An antibody that binds this site has to satisfy two kinds of chemistry at once. The surface is mostly helical, with a greasy strip running along it, and positive and negative side chains crowd its edges. A good binder must bury oil against the strip while placing the right charge beside each charged neighbour. The target is the toxin component of a toxin-antitoxin system from the Bacteroidota/Chlorobiota group, and the binder is an antibody Fv with one heavy and one light chain.

Every structure here is a computer model, and every statement about binding is a calculated forecast, not a laboratory result.

Target sequence: MRKTVVLDACVLYSASLRDFLLHLAQQKLYKPRWSDRINDEWIHNVLKNRPDLSEHSFHRLRVLMDEAFPNANVKDYDHFMGGLSLPDQGDNHVLAAAIKAKADFIVTFNIKDFPSKELITHALKSIHPDEFLTSLIKESPVKATQAFLNQVEHLNNPSIPATKLLDTFRKNNIQNSANLLENLL

Starting binder, heavy then light chain: VH: EVQLVESGGGLVQPGGSLRLSCAASGFTFSRYLMHWVRQAPGKGLEWVASINVDDGSTSYADSVKGRFTISADTSKNTAYLQMNSLRAEDTAVYYCARSEGDEVTPISLSDLEYWGQGTLVTVSS VL: DIQMTQSPSSLSASVGDRVTITCRASQSGWPNVLAWYQQKPGKAPKLLIYSNSILQSGVPSRFSGSRSGTDFTLTISSLQPEDFATYYCQQNGRRGRITFGQGTKVELK

Residues are counted straight along each chain, not by an antibody numbering scheme. On the target, Leu22, Val63, Leu64 and Met65 supply much of the grease, Arg50 and Arg60 the positive charge, and Asp19, Glu67 and Glu153 the negative charge. In the starting model, light Trp30 lies on the greasy strip, while acidic residues of the heavy chain's third loop, CDR-H3, face the arginines. Each step below tests one or more mutations against the incumbent, the best design so far.

Q: Is binding to the target preserved, improved or reduced following heavy Asp55Ile, heavy Ser108Met and light Tyr50His together?

A: Reduced, by prediction, so the incumbent stays. In CDR-H2, heavy Asp55 hydrogen-bonds to target Asn157; Ile55 only rests against it. Heavy Ser108, in CDR-H3, leaves Asn156 for a marginal touch on Leu64. Light Tyr50 contacts His56 and Arg60, whereas His50 keeps only Arg60. Losing polar partners may contribute, but the three mutations can't be separated.

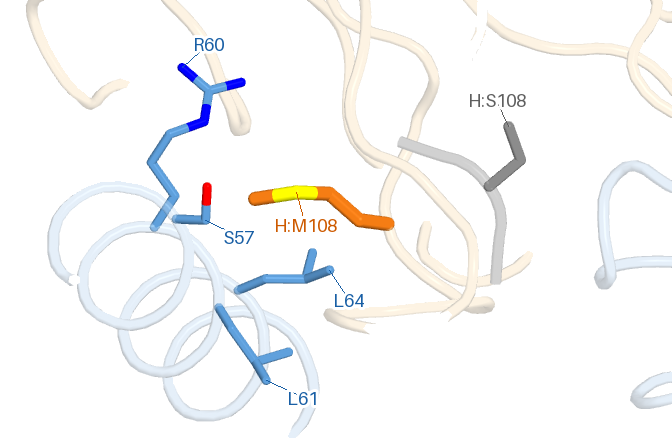
Heavy Ser108Met, with the old side chain in gray, the new one in orange and target residues Ser57, Arg60, Leu61 and Leu64 in blue. Only one of the repeated predictions is pictured each time, with dashes for its possible hydrogen bonds; a bond that most other predictions lack is treated as absent in the text.

Q: Tell me plainly whether heavy Val104Tyr with light Arg94Ser helps or harms the binder's binding.

A: Harms, according to the model; the incumbent stands. Heavy Val104 sits in CDR-H3 against target Ser57 and Phe58. Tyr104 keeps its backbone hydrogen bond to Arg18 but shifts towards Val46 and Leu53, still touching Phe58. In CDR-L3, light Arg94 contacts Asn150, Glu153 and His154, and the shorter Ser94 reaches only Glu153. That lost reach may matter, though the pair was tested together.

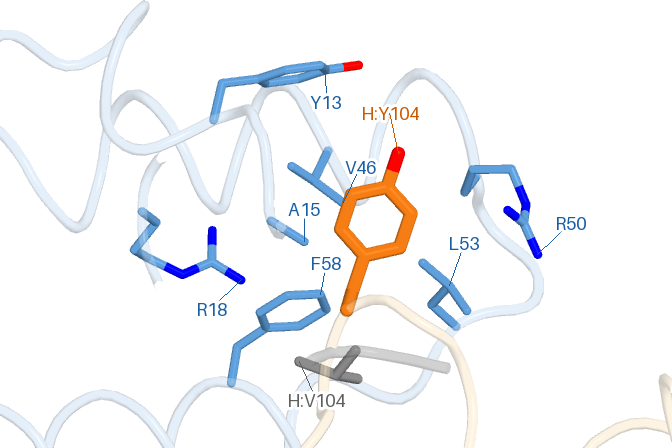
Heavy Val104Tyr among target residues Tyr13, Ala15, Arg18, Val46, Arg50, Leu53 and Phe58.

Q: State whether heavy Val104Gln plus heavy Thr105Glu is favourable or unfavourable for binding.

A: Unfavourable, on the computed ranking, and the incumbent is kept. Val104 gives up Ser57, Phe58 and the backbone bond to Arg18; Gln104 lies on Leu53 instead. Its neighbour Thr105, which had little contact, becomes a Glu that hydrogen-bonds to Ser57. Elsewhere, heavy Glu100 loses its salt bridge with Arg60. A polar side chain probably suits the greasy contact at 104 less well, but the step doesn't isolate it.

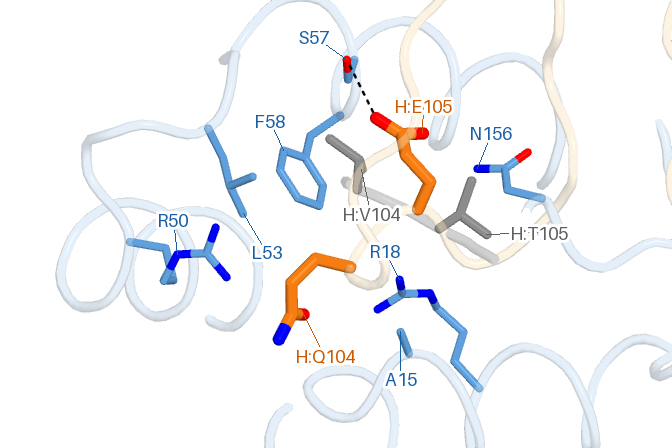
Heavy Val104Gln and Thr105Glu near target residues Ala15, Arg18, Arg50, Leu53, Ser57, Phe58 and Asn156.

Q: What happens to binding of the target when the binder carries heavy Thr105Tyr, light Ser51Lys and light Arg95Gln?

A: Binding probably deteriorates, and the incumbent remains. Heavy Tyr105 gains contact with target Ala15 and Leu155. In CDR-L2, however, light Lys51 brings a positive charge up to Arg60, where Ser51 had simply rested on Leu64. In CDR-L3, light Gln95 keeps the backbone pairing with Glu153 but loses Arg95's salt bridge. Both charge changes look unhelpful, though neither was tried alone.

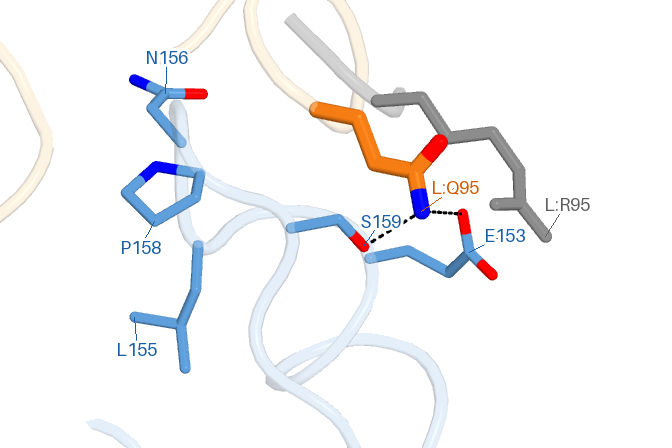
Light Arg95Gln beside target residues Glu153, Leu155, Asn156, Pro158 and Ser159.

Q: I was wondering whether you might tell me if the heavy Leu109Thr change makes this binder a weaker binder of the target.

A: Yes, a much weaker binder, the prediction says, and the incumbent holds. Leu109, in CDR-H3, lies against target Arg60 and Leu64. With Thr109 the model can't settle on a placement it trusts, so there are no new contacts to read. This mutation stands alone, so the drop belongs to it. Thr is smaller and more polar, and probably fills that greasy spot poorly.

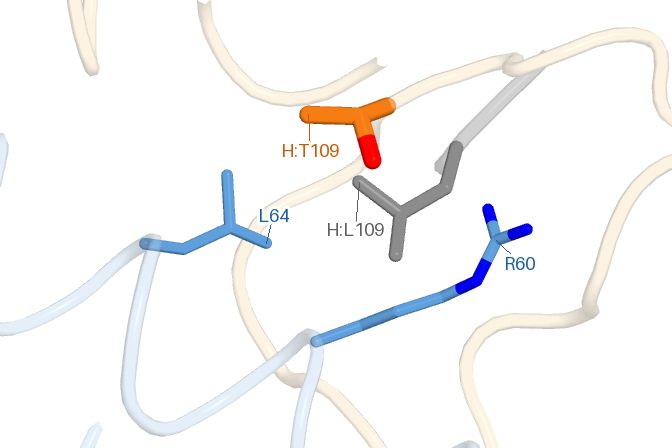
Heavy Leu109Thr facing target residues Arg60 and Leu64.

Q: Is binding to the target preserved, improved or reduced following heavy Asp55Thr?

A: Preserved, as far as the model can tell; with no gain, the incumbent stays. Asp55 hydrogen-bonds to target Asn157, while Thr55 rests on Pro158. Heavy Ser57 also lets go of Asn157, but heavy Asn52 picks up a hydrogen bond to it. That replacement may be why so little changes.

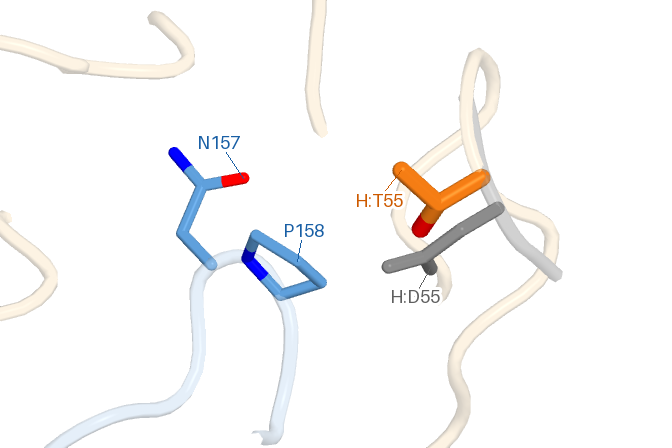
Heavy Asp55Thr with target residues Asn157 and Pro158.

Q: Tell me plainly whether heavy Asp111Glu with light Arg94Pro helps or harms the binder's binding.

A: Helps, by prediction, and this pair becomes the new incumbent. Heavy Glu111, at the end of CDR-H3, keeps the salt bridge that Asp111 made with target Arg60. Light Pro94 gives up Arg94's hydrogen bond to Asn150 but still covers Glu153 and His154. Heavy Glu100 loses its own salt bridge with Arg60, so the contact list doesn't really explain the gain, and the two mutations share it.

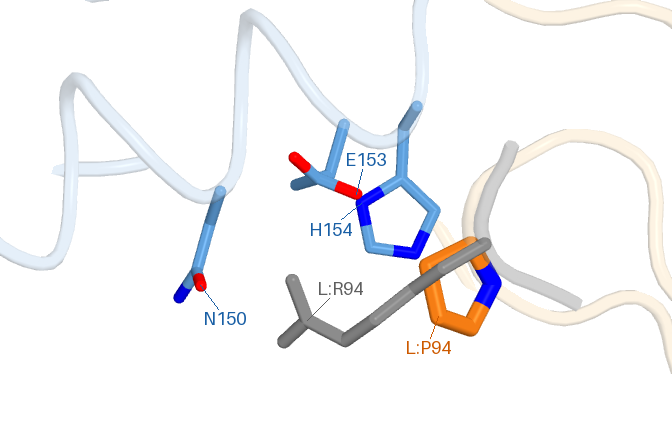
Light Arg94Pro against target residues Asn150, Glu153 and His154.

Q: State whether heavy Glu100Phe, heavy Glu103Asp and light Ser51Asp, taken together, are favourable or unfavourable for binding.

A: Strongly unfavourable, the model estimates, so the incumbent is unchanged. Heavy Glu100 has no steady contact at this stage, and neither does Phe100. Heavy Glu103 holds target Arg50 in a salt bridge, which the shorter Asp103 loses. Light Asp51 does gain a salt bridge with Arg60, yet the group still falls badly. The loss at Arg50 is a plausible contributor, not a proven one.

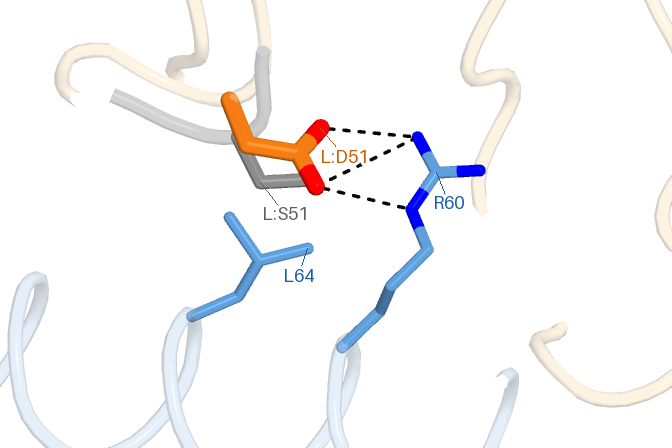
Light Ser51Asp near target residues Arg60 and Leu64.

Q: What happens to binding of the target when the binder carries heavy Gly101Ile?

A: Binding probably improves, and Ile101 is carried forward in a new incumbent. Gly101 sits in CDR-H3 with only a slight touch on target Asn157, and Ile101 makes no steady contact at all. The contacts therefore don't explain the gain. Glycine is unusually flexible, so a bulkier residue might steady the loop, but that is a guess.

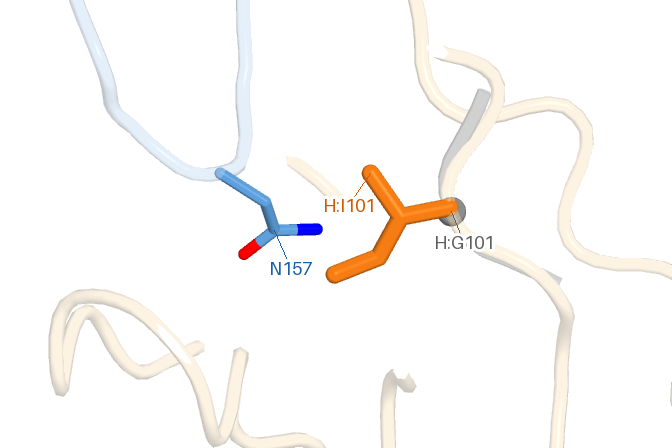
Heavy Gly101Ile near target residue Asn157.

Q: I was wondering whether you might tell me if the heavy Leu33Trp, light Ser51Val and light Asn52Ile change makes this binder a weaker binder of the target.

A: Not weaker; stronger, in fact, by prediction, and all three enter the incumbent. Heavy Trp33, in CDR-H1, now covers target Asn156, where Leu33 had no steady contact. In CDR-L2, light Val51 trades Ser51's hydrogen bond to Arg60 for contact with Arg60, Val63 and Leu64. Light Ile52 swaps a hydrogen bond to Glu67 for simple contact. Added greasy surface probably suits this strip, but the credit is shared.

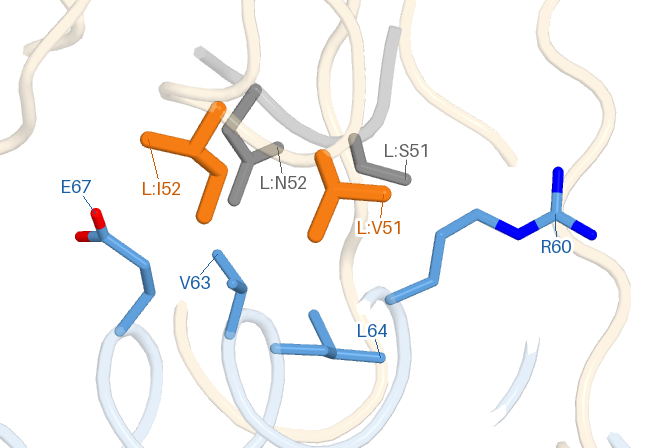
Light Ser51Val and Asn52Ile over target residues Arg60, Val63, Leu64 and Glu67.

Q: Is binding to the target preserved, improved or reduced following heavy Ser108Asp, light Asn32Leu and light Ser53Asp?

A: Sharply reduced, in the model's view, and the incumbent stays. Heavy Asp108 keeps the backbone hydrogen bond to target Asn156, and light Leu32, like Asn32, only grazes Leu64. The clearest change is in CDR-L2, where Ser53 hydrogen-bonds to Glu67 but Asp53 sets a second negative charge beside it. That repulsion probably hurts, though it can't be held solely responsible.

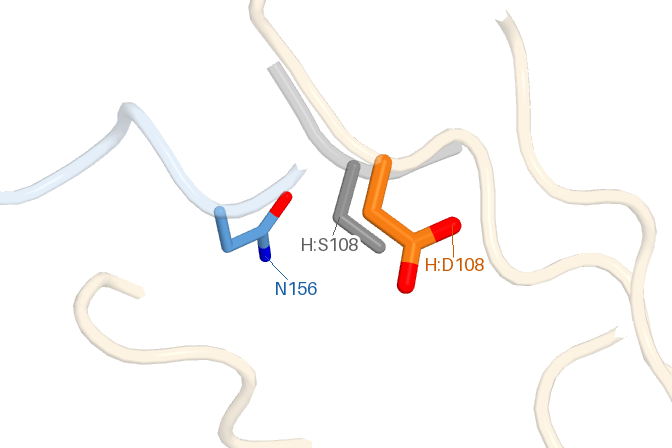
Heavy Ser108Asp beside target residue Asn156.

Q: Tell me plainly whether heavy Asp102Phe, light Pro31Ser and light Tyr50Val help or harm the binder's binding.

A: They harm it badly, by prediction; the incumbent survives. Heavy Asp102 has a salt bridge with target Arg60 and a backbone hydrogen bond to Asn157. Phe102 drops both and lies on Ser57 and Leu61. Light Ser31 weakens Pro31's contact with His23 and His154, and light Val50 loses Tyr50's hold on His56 and Arg60. Giving up Arg60's charged partner is a likely cost, among several.

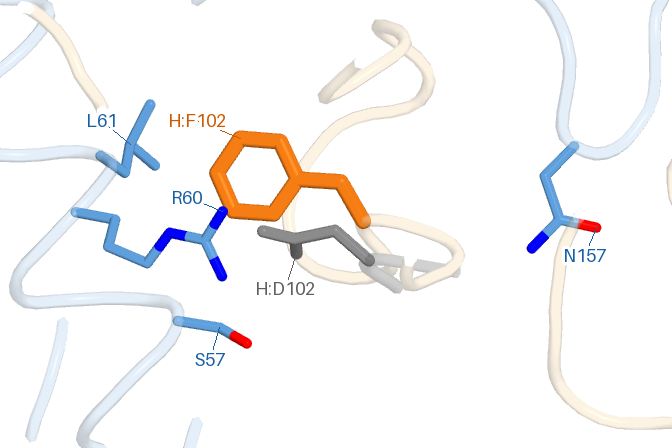
Heavy Asp102Phe with target residues Ser57, Arg60, Leu61 and Asn157.

Q: State whether light Ser53Leu is favourable or unfavourable for binding.

A: Neither; it looks neutral in the calculation, and the incumbent keeps Ser53. Leu53 loses the hydrogen bond to target Glu67 but gains contact with Val63 and with Glu67's side. Greasy contact may simply pay for the lost polar one.

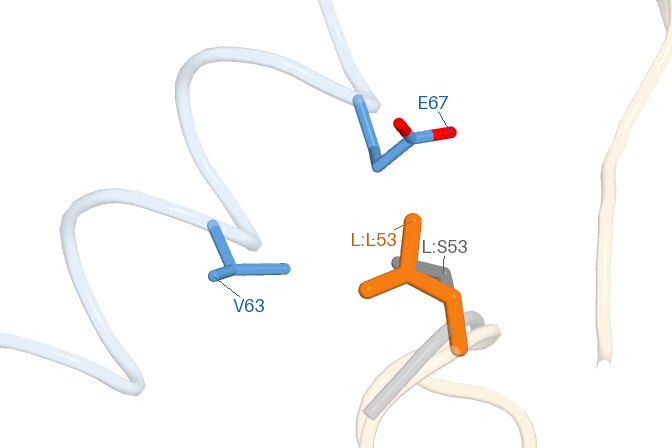
Light Ser53Leu near target residues Val63 and Glu67.

Q: What happens to binding of the target when the binder carries heavy Ser108Gly, heavy Leu109Phe and light Pro94Phe?

A: Binding probably deteriorates, and the incumbent remains. Heavy Gly108 loses the backbone hydrogen bond to target Asn156. Heavy Phe109 covers Leu64 as well as Arg60, and light Phe94 touches the same Glu153 and His154 as Pro94. Light Arg95, next door, loses its backbone pairing with Glu153. More aromatic surface evidently doesn't rescue the group, and the contacts don't single out a culprit.

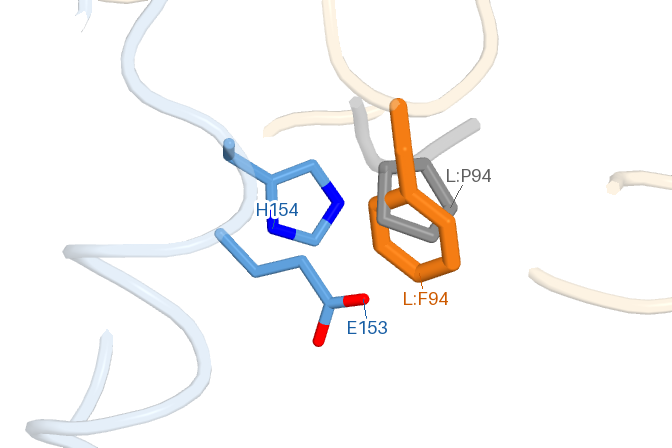
Light Pro94Phe with target residues Glu153 and His154.

Q: I was wondering whether you might tell me if the heavy Glu100Thr and light Val51Met change makes this binder a weaker binder of the target.

A: Yes, a far weaker binder, the model predicts, and the incumbent stands. Heavy Thr100 has no charge with which to keep Glu100's salt bridge to target Arg60. Light Met51 touches the same Arg60, Val63 and Leu64 as Val51. Heavy Glu103 also loses its salt bridge with Arg50. Missing negative charge is a reasonable suspect, but Met51 isn't cleared.

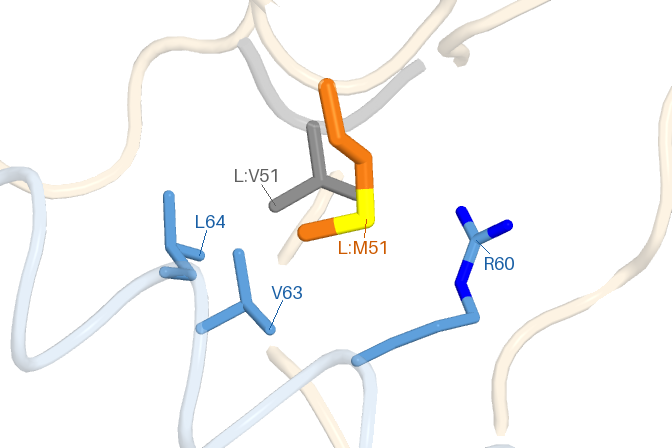
Light Val51Met over target residues Arg60, Val63 and Leu64.

Q: Is binding to the target preserved, improved or reduced following heavy Asp102Gln, heavy Ser108Tyr and light Ser53His?

A: Reduced, by prediction, with the incumbent retained. Heavy Gln102 still touches target Arg60 but loses the salt bridge and the backbone bond to Asn157. Heavy Tyr108 leaves Asn156 for Leu64. Light His53 keeps a hydrogen bond to Glu67 and adds Val63. Loss of charge at 102 probably counts against the group, though its share is unknown.

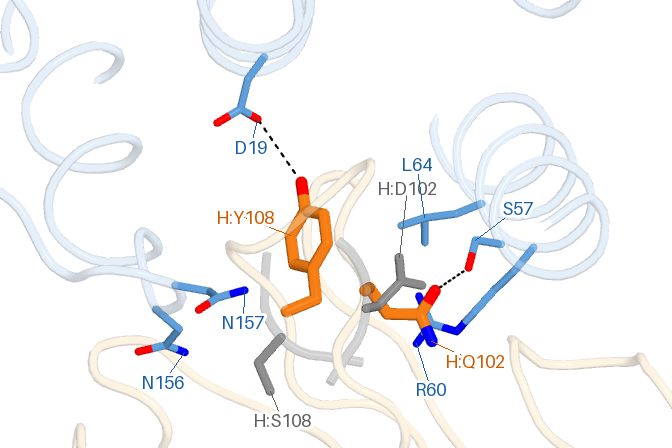
Heavy Asp102Gln and Ser108Tyr among target residues Asp19, Ser57, Arg60, Leu64, Asn156 and Asn157.

Q: Tell me plainly whether light Val51Trp helps or harms the binder's binding.

A: Harms, and by a wide margin, in the model; the incumbent is unchanged. Trp51 still covers target Arg60 and Leu64 but loses Val63, and heavy Leu109 loses its contact with Arg60. With no other mutation present, the fall is Trp51's own. Its bulk is probably too much for this spot.

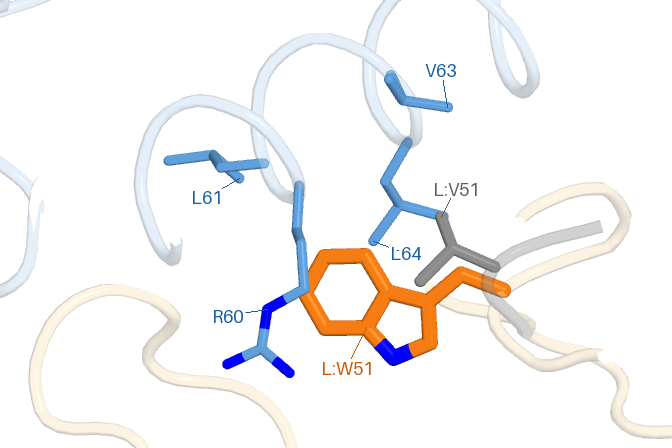
Light Val51Trp near target residues Arg60, Leu61, Val63 and Leu64.

The last incumbent is therefore the overall best, predicted to bind far better than the start. It carries heavy Leu33Trp, Gly101Ile and Asp111Glu, and light Ser51Val, Asn52Ile and Arg94Pro.

Final binder, heavy then light chain: VH: EVQLVESGGGLVQPGGSLRLSCAASGFTFSRYWMHWVRQAPGKGLEWVASINVDDGSTSYADSVKGRFTISADTSKNTAYLQMNSLRAEDTAVYYCARSEIDEVTPISLSELEYWGQGTLVTVSS VL: DIQMTQSPSSLSASVGDRVTITCRASQSGWPNVLAWYQQKPGKAPKLLIYVISILQSGVPSRFSGSRSGTDFTLTISSLQPEDFATYYCQQNGPRGRITFGQGTKVELK

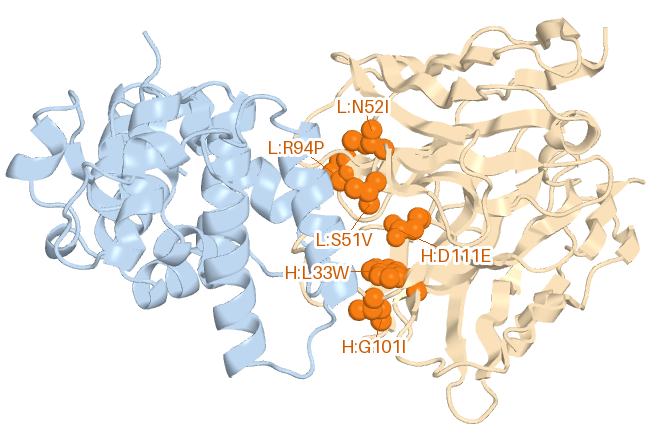
The whole final complex, with the target in pale blue, the binder in pale orange and the side chains that differ from the start as orange spheres.

So what does this target want from a binder? The predictions favor a negatively charged cluster in CDR-H3 facing the arginines: heavy Glu100, Asp102 and Glu111 towards Arg60, and Glu103 towards Arg50. Groups that removed charge at 100 or 102, or shortened 103, all fell, although always with other mutations present.

They also favor grease of the right size. Light Trp30 spans the strip around Leu22, Leu64 and Met65 and was never varied. Heavy 109 wants Leu; Thr alone is very costly, and Phe came in a losing group. Light 51 seems to want something small, such as Val, because Trp alone is very costly and Lys, Asp and Met all sat in losing groups.

Near Glu67, light 53 tolerates Ser or Leu, while an added acid there looks risky. Light Arg95 is worth keeping opposite Glu153, and light Tyr50 over His56 and Arg60. Heavy Ser108 is best left alone, since Met, Asp, Gly and Tyr each appeared only in losing groups. Heavy Ile101 helps on its own, for reasons the contacts don't show.